Substitutions in an antibody Fv against prebacteriocin

The target is prebacteriocin from Lactobacillaceae: MINHGAVKQLLDQLSQAYGDPEVKQSAAAQKMIFASAQELEKSQDCDLVATKLCKEMVLSYWFHQNNFPKALIVLHHQIKSRAIKYDAMAITSMMLTSWF

The starting Fv, with heavy chain (HC) and light chain (LC) each numbered sequentially: VH: EVKLHQSGAELVNPGASVKISCKAPGYSTSFFYMEWVKQRPGHGLEWIGEILPFSGKTNYNEKFKDKATFTADTSSNTAYMQLSSLTSDDSAVYYCAKSVRFYWGQGTTVTVSS VL: DIELTQSPSSMYASLGERVTITCKASQDVGDELNWFQQKPGKSPKTLIYHASKLMDGVPSRFSGSGSGQDYSLIISSLEFEDMGIYYCLQDYTYPFTFGGGTKLELK

Predicted complex (target, then binder):
């Protein structure tokens, strides 16, 4: 059974990040969040969307450390528990851990 | 804080249709469902359904599937609910609400004359 | 459909009293339980969402608790402006459903 409350909660979290002033100035951040919202609407799969988005945010941090929106750090914290299928240890070992 | 503004009260004849609007600021830059709710004295609150404006996706309560039709116009930040084939049972206050935190509109009273 | 049963249907309480209103769901709703206040002639106002999260601008005397099928709205110290009707709503599964309401009146 799909938990529609969880889908809407994740959608609200994506919406708050999307409206952030720093995110609005980053085309990459906007595209990442908008694509996540589209996938969530189609699949209704919160864990998958959170997993993909967390991976994209970590990669984006790697390339854009000086301009990385703080709202994406907040979003990552809010959704990371849903991303348990993709081992956080594996992500950490591949990426610098200064974000966490 | 989100403030939703609904269209004004309607007095309509049986068998007619009415279209209620619900406007929200920041509508085109947000990912949310607009919920529609009916309130009648003695019947409490009933969920009619919802629309996700950025895609147009709708979910209807089966009780209202043949009564209500949702649309949205993102360029005007407005969601709409059309009620068709009106009867006295459709006389109620109708609310829009922005999920997930349920920011409520002020309500629209529809009165179906006998 | 998930049935939400609120208790009590109405009550009288004194200023400063601790008030508890309950909402029992016919099945587990996964903490997707919301509380609204409605005053005469006004639209509902959200107090609590996701079982226990306090809506911005709502006084801290309001709190929500519970899980699974059993949820409560708590007013730690009743104030005059707290009169009205209180509703719960589950937004866990379609169709979303409301409780029957609890009318709260001052003694």
């Amino acid at each position: 059974m799909i938990n529609h409350g969880a889908v809407k909660q994740l959608l609200d979290q994506l919406s708050q990040a999307y409206g952030d002033p720093e995110v609005k100035q980053s085309a990459a951040a906007q595209k990442m969040i908008f694509a996540s919202a589209q996938e969530l609407e189609k699949s209704q799969d919160c864990d998958l969307v959170a997993t993909k988005l967390c991976k994209e945010m970590v990669l984006s941090y790697w390339f854009h450390q000086n301009n990385f929106p703080k709202a994406l750090i907040v979003l990552h914290h809010q959704i990371k528990s849903r991303a348990i299928k993709y081992d956080a240890m594996a992500i950490t070992s591949m990426m610098l851990t200064s974000w966490f | 804080e989100v403030k939703l503004h609904q269209s004004g009260a309607e007095l309509v004849n049986p068998g007619a249709s009415v279209k209620i609007s619900c406007k929200a600021p920041g509508y085109s830059t947000s990912f949310f469902y607009m919920e529609w709710v009916k309130q009648r004295p003695g019947h409490g609150l009933e969920w009619i359904g919802e629309i996700l404006p950025f895609s147009g996706k709708t979910n209807y309560n089966e009780k209202f599937k043949d009564k209500a039709t949702f649309t949205a116009d993102t360029s005007s930040n407005t969601a709409y609910m059309q009620l068709s084939s009106l009867t006295s049972d459709d006389s109620a206050v109708y609310y829009c609400a922005k999920s997930v935190r349920f920011y409520w509109g002020q309500g629209t009273t529809v009165t179906v004359s006998s | 459909d998930i049935e939400l049963t609120q208790s009590p249907s109405s009550m009288y309480a004194s200023l400063g009293e601790r008030v508890t209103i309950t909402c029992k769901a016919s099945q587990d709703v996964g903490d997707e339980l919301n509380w609204f206040q409605q005053k005469p002639g006004k639209s509902p106002k959200t107090l609590i969402y996701h079982a226990s999260k306090l809506m911005d601008g709502v006084p801290s005397r309001f709190s929500g608790s519970g899980s699974g099928q059993d949820y409560s709205l708590i007013i730690s110290s009743l104030e005059f402006e707290d009169m009205g009707i209180y509703y719960c709503l589950q937004d866990y599964t379609y169709p979303f459903t409301f409780g029957g309401g609890t009318k709260l009146e001052l003694k």

All structures and binding effects described here are computed predictions, not measurements.

The first candidate carries HC V100P, HC F102Y and LC F96Y, and predicted binding goes up. HC P100 keeps valine's contacts with target K8 and D12 and adds Q9, while HC Y102 makes no lasting contact. LC Y96 still rests against target H4 and now hydrogen-bonds to K8, suggesting that this lysine welcomes a polar partner. The credit cannot be divided, and all three substitutions enter the template, the best design so far.

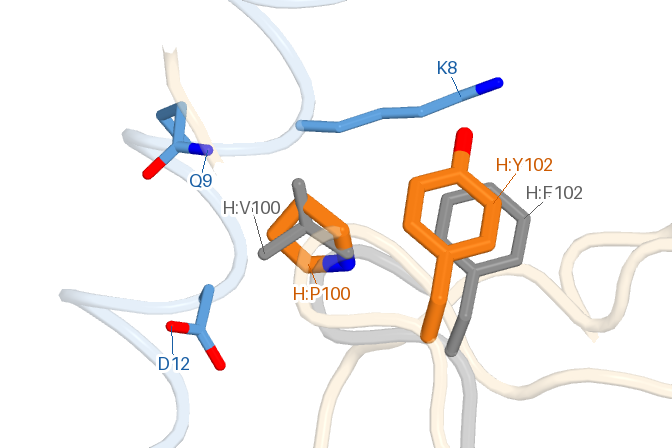
HC V100P and F102Y near target K8, Q9 and D12, with old side chains gray, new ones orange and target residues blue. These views use one predicted model apiece and draw its polar contacts as dashes; the description keeps to bonds found in a majority of the models.

Introduced into the template, HC K57R and HC R101F produce a predicted loss in binding. In the template, HC K57 lies against target E41 and HC R101 forms a salt bridge with D12. The candidate cannot be placed reliably on the target, so the cause is unclear, and the template stays.

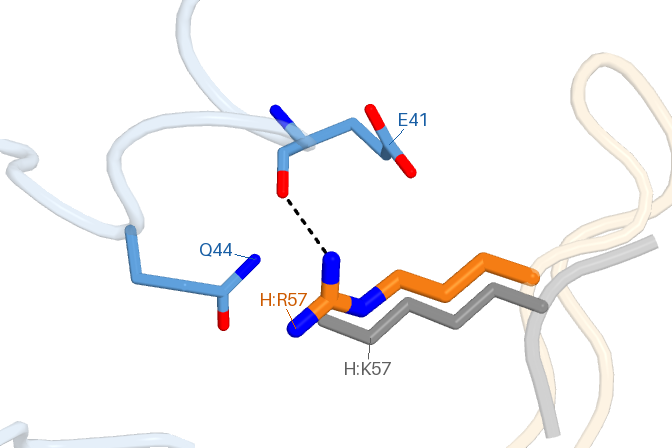
HC K57R with target E41 and Q44.

When HC S30K and HC P100R are introduced, predicted binding is greatly weakened. HC S30 only grazes target S15, whereas HC P100 nestles against K8, Q9 and D12. A long, positive arginine may fit poorly beside the target's lysine, but no dependable model of the complex confirms this.

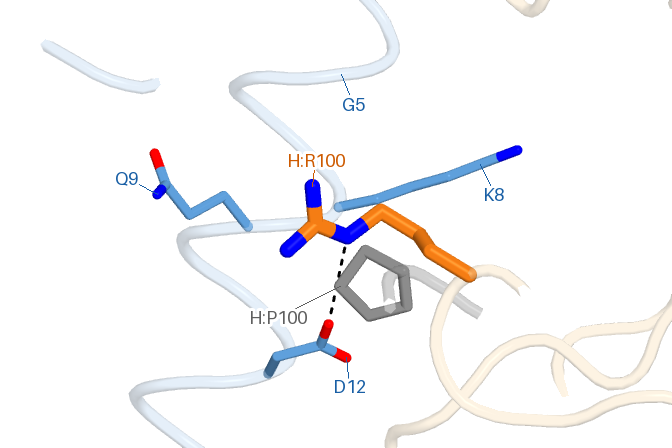
HC P100R with target G5, K8, Q9 and D12.

As a result of HC S30A, HC F54V and LC Y94D, predicted affinity decreases. Two contacting rings disappear: HC F54 from target F34, A37 and Q38, and LC Y94 from H4. Reduced nonpolar contact is a plausible cost, although the candidate's position on the target is uncertain.

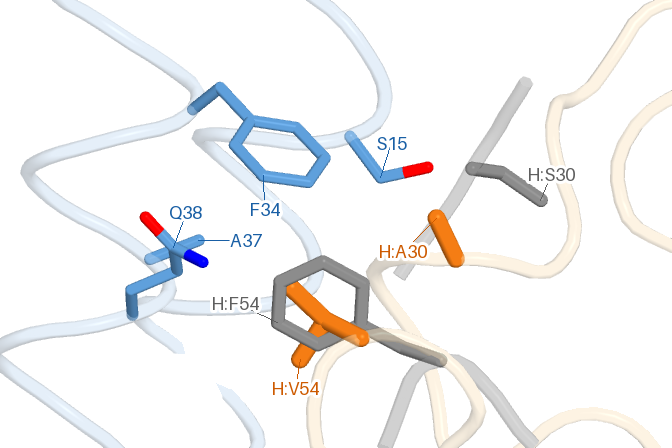
HC F54V and S30A with target S15, F34, A37 and Q38.

With HC Y33W and LC Q27T, modelled binding weakens. Tyrosine at HC 33, in CDR-H1, touches target K8 and L11, but tryptophan keeps only K8. HC F31 also loses its backbone hydrogen bond to target S15, hinting that the larger ring disturbs the loop's fit. LC T27 gives up only a faint contact with target M1.

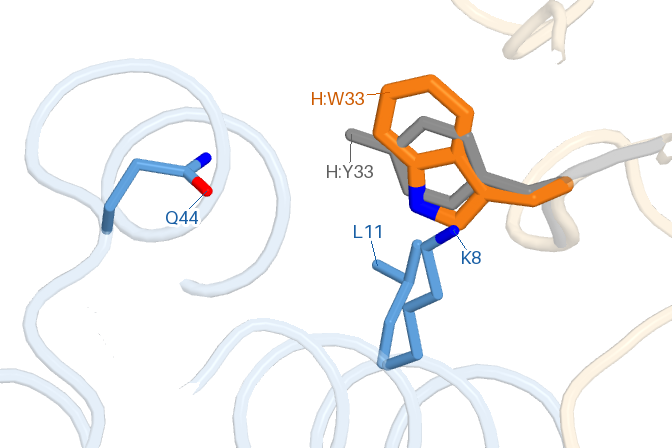
HC Y33W with target K8, L11 and Q44.

For HC R101E with LC Y94I, predicted binding stays about the same. HC E101 trades the salt bridge with target D12 for an unfavorable meeting of negative charges, while LC I94 retains the contact with H4. Elsewhere, HC L52 reaches target L11, HC S55 reaches E41 and LC H50 leaves Q9. Either the gains compensate or the salt bridge is worth little. The template is unchanged.

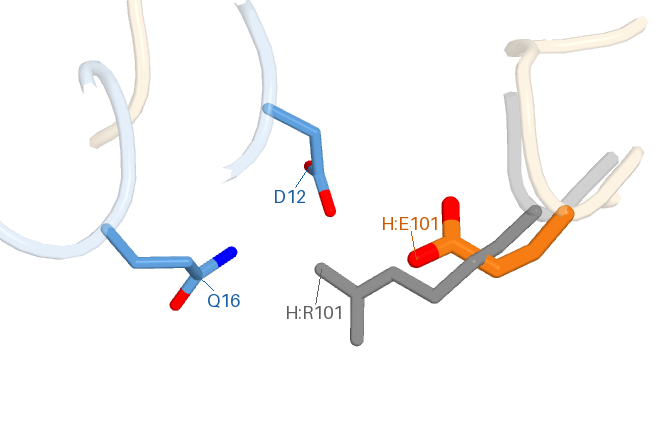
HC R101E with target D12 and Q16.

Together, HC Y33H, LC D91E and LC Y92N produce a loss in predicted binding. LC E91 adds a salt bridge to target K8, and both LC positions keep their backbone hydrogen bonds. However, HC H33 no longer reaches target L11, and LC N92 exchanges the ring's contacts with M1 and N3 for a hydrogen bond to N3. The new polar bonds apparently do not repay the lost packing.

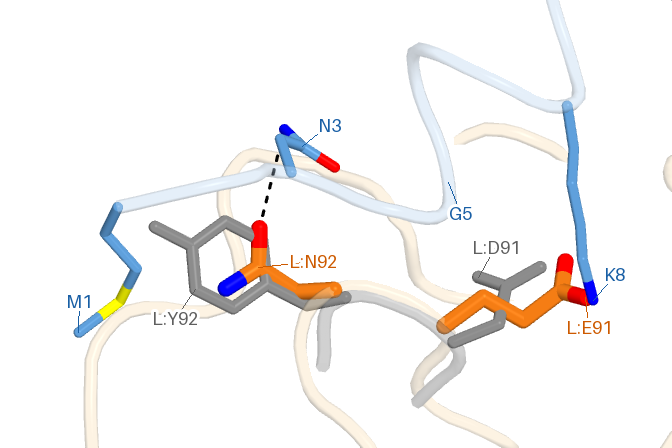
LC Y92N and D91E with target M1, N3, G5 and K8.

When HC S30T, HC K57Q and LC E32D enter the template, computed binding is weakened. HC Q57 removes a positive charge beside target E41, and LC D32 shortens a side chain that touches G5 and hydrogen-bonds to the A6 backbone. Either could matter, but the modelled complex is too uncertain to tell.

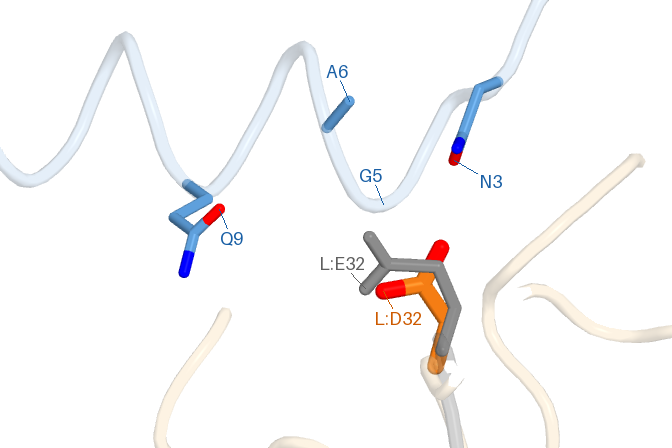
LC E32D with target N3, G5, A6 and Q9.

As a result of HC L52S and HC P100F, expected affinity decreases. HC S52 hydrogen-bonds to target E41, where leucine lay against it, but HC F100 loses proline's hold on K8, Q9 and D12. HC Y102 gains a hydrogen bond to target D12, while the HC R101 salt bridge and the LC bond to A6 vanish. This suggests that the bulky ring shifts how CDR-H3 meets the helix.

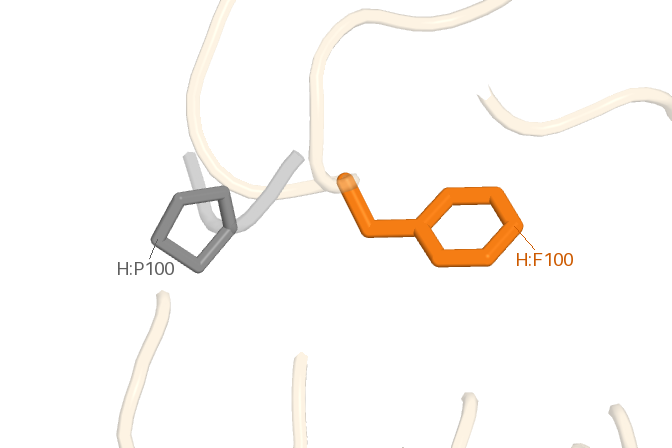
HC P100F, with the old binder laid onto the new pose and no target residue near enough to draw.

With HC F54N, HC S55Y and LC Y96F, predicted binding weakens sharply. These substitutions remove the ring on target F34, add bulk beside E41 and delete the hydroxyl that bonds to K8. Each is a possible cause, and there is no trustworthy binding geometry to separate them.

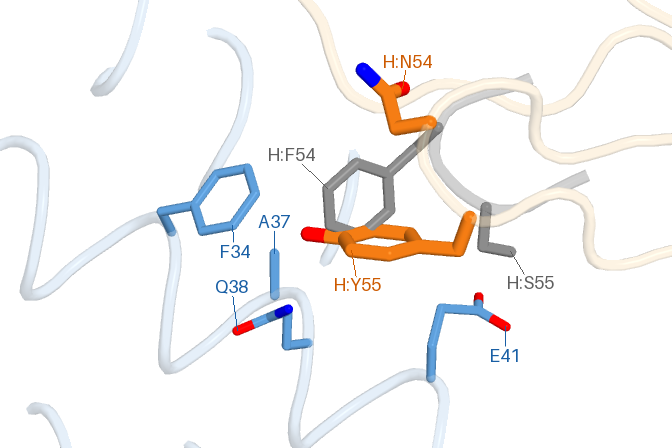
HC S55Y and F54N with target F34, A37, Q38 and E41.

For HC S30N with LC Y94V, predicted binding stays put. HC N30 drops a marginal contact with target S15, and HC S55 picks up E41. LC V94 touches target H4 as tyrosine and isoleucine do, so an aromatic ring seems unnecessary there. Neither substitution is adopted from this candidate.

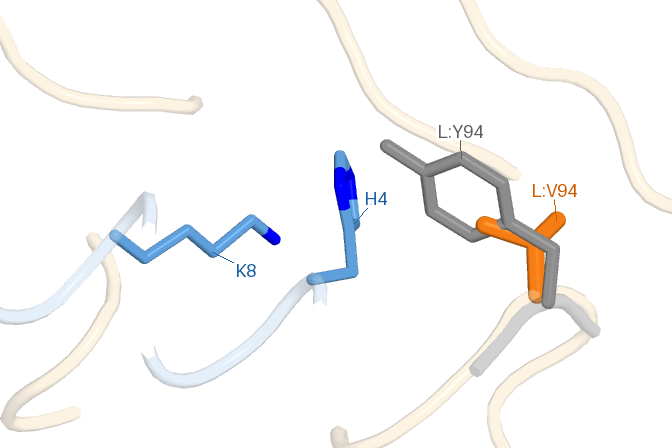
LC Y94V with target H4 and K8.

Introduced together, LC E32N, LC Y94V and LC Y96E produce a predicted gain in binding. LC N32 keeps target G5 but loses the bond to A6, and LC V94 stays on H4. LC E96, in CDR-L3, upgrades the hydrogen bond with target K8 to a salt bridge and also hydrogen-bonds to H4. New bonds form from HC E50 to target H4 and from HC S55 to E41, though some packing on A37 and M1 is lost. Charge pairing at K8 is a likely contributor, and this candidate becomes the template.

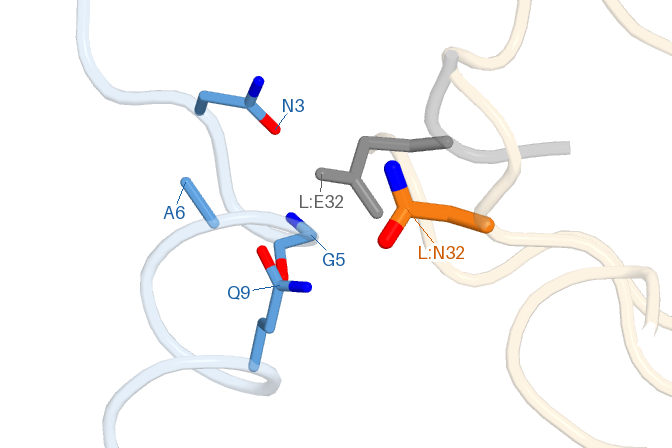
LC E32N with target N3, G5, A6 and Q9.

When HC Y33R and HC R101N are introduced, predicted binding falls steeply. In this template, HC Y33 touches target H4, K8 and L11 and hydrogen-bonds to Q44. Arginine keeps only K8, a like charge. HC N101 loses target D12 and Q16. Every replacement tried for HC Y33 forfeits target L11, suggesting that tyrosine's shape matters, though none is tested alone.

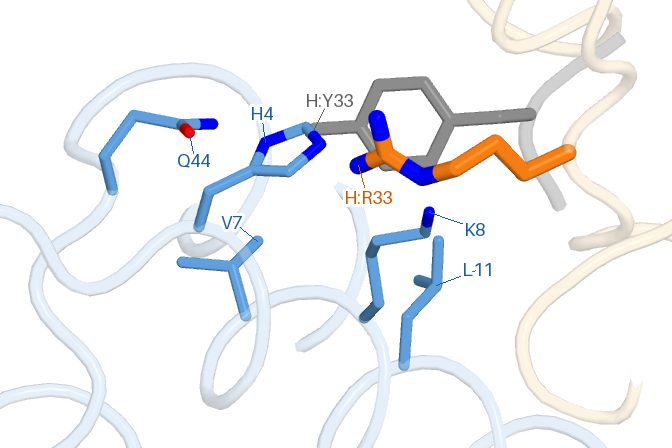
HC Y33R with target H4, K8, L11 and Q44.

As a result of HC R101F and LC G30D, predicted affinity increases. HC F101 lies against target D12 without a salt bridge, and LC D30 adds a hydrogen bond to N3 that glycine does not make. HC L52 gains target L11 and HC F54 regains A37, while a few other contacts lapse. Because HC R101F also appears in an earlier losing candidate, its value may depend on its companions. Both substitutions join the template.

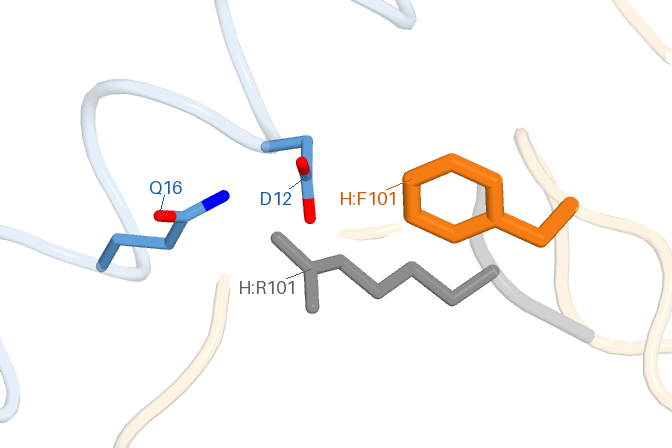
HC R101F with target D12 and Q16.

With HC N59K, LC D30A and LC N32Y, modelled binding holds about steady. LC positions 30 and 32 both surrender hydrogen bonds to target N3. In return, LC Y32 settles against G5 and A6 of the target, and HC K59 turns a glancing contact into hydrogen bonds with H4 and Q44. The exchange appears roughly even, and the template stays.

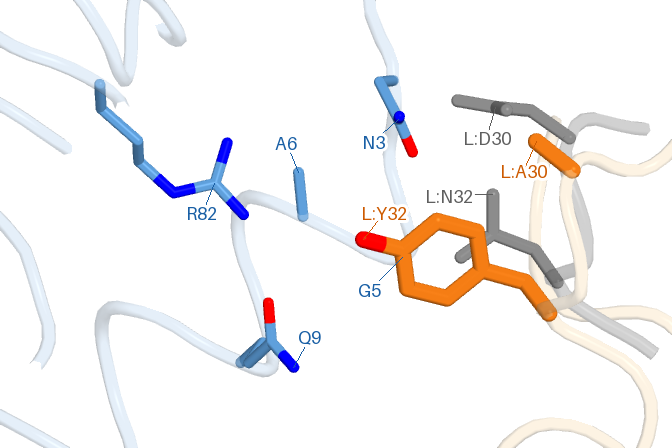
LC N32Y and D30A with target N3, G5, A6 and Q9.

For HC Y102W, LC D30Y and LC Y92W, predicted binding goes down. HC W102 loses the hydrogen bond that tyrosine makes to target K8 in this template, and LC Y30 loses the one to N3. LC W92 merely reproduces the old contacts, while HC F101 slips off target D12. The added bulk seems to offer little for the polar bonds it costs.

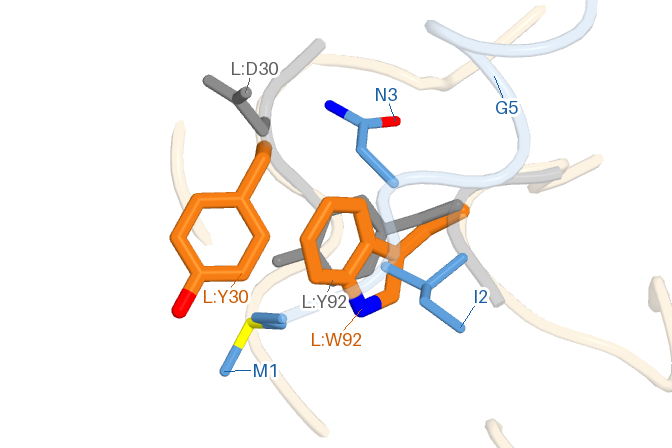
LC Y92W and D30Y with target M1, I2, N3 and G5.

Introduced into the template, HC F31L, HC K57R and LC T93A produce a large loss in predicted binding. HC L31 keeps target L11, L14 and S15 but cannot reach Y18, F34 or A37, where phenylalanine spans two helices. HC R57 gains a salt bridge and a hydrogen bond with target E41, and LC 93 is peripheral before and after. Losing the ring from this largely hydrophobic patch is the likeliest cause.

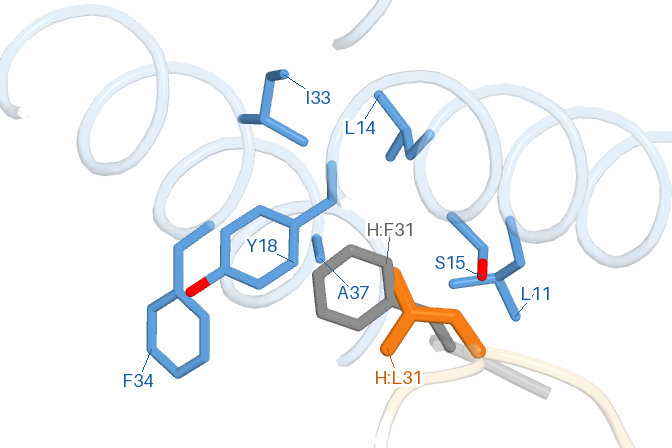
HC F31L with target L11, L14, S15, Y18, F34 and A37.

When HC F32Y and HC K57R are introduced, predicted binding is left essentially unchanged. Neither ring at HC 32 holds a contact with the target. HC R57 again forms a salt bridge with target E41 and bonds to its backbone, with no evident benefit. This suggests that the earlier losses involving HC K57R owe more to the accompanying substitutions. The template is retained.

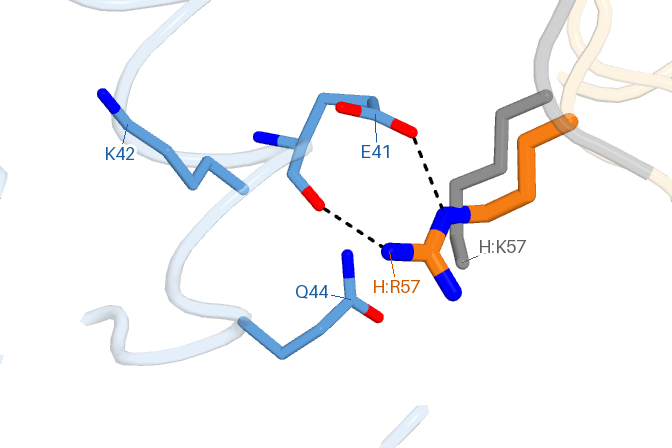
HC K57R with target E41, K42 and Q44.

The best design overall carries HC V100P, R101F and F102Y and LC G30D, E32N, Y94V and F96E. It is predicted to bind far better than the starting Fv, with moderate confidence in the modelled interface.

Its sequence is: VH: EVKLHQSGAELVNPGASVKISCKAPGYSTSFFYMEWVKQRPGHGLEWIGEILPFSGKTNYNEKFKDKATFTADTSSNTAYMQLSSLTSDDSAVYYCAKSPFYYWGQGTTVTVSS VL: DIELTQSPSSMYASLGERVTITCKASQDVDDNLNWFQQKPGKSPKTLIYHASKLMDGVPSRFSGSGSGQDYSLIISSLEFEDMGIYYCLQDYTVPETFGGGTKLELK

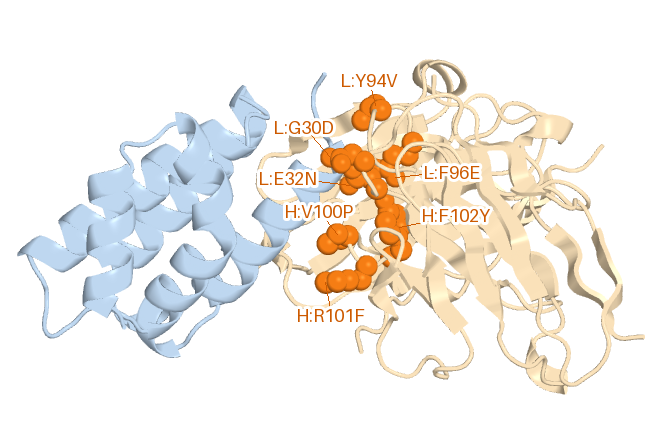
The whole final complex, with the target pale blue, the binder pale orange and side chains that differ from the start as orange spheres.

Against this target, the predictions favor a combination of charge pairing and aromatic packing. Target K8 suits acidic partners at HC 35, HC 50 and LC 96, supported by hydrogen bonds from HC S99 and Y102. The patch around target L11, L14, Y18, F34 and A37 suits phenylalanine at HC 31 and 54 and tyrosine at HC 33, and compact proline fits at HC 100. Near the target's N-terminus, LC D91 and Y92 bond through the backbone, small polar side chains at LC 30 and 32 engage N3, and valine suffices at LC 94.

The predictions argue against shrinking the HC F31 and F54 rings, replacing HC Y33 or putting bulk at HC 100, although these lessons all come from combined substitutions. They also give little reason to pursue salt bridges with target D12 or E41, especially at the expense of hydrophobic contact.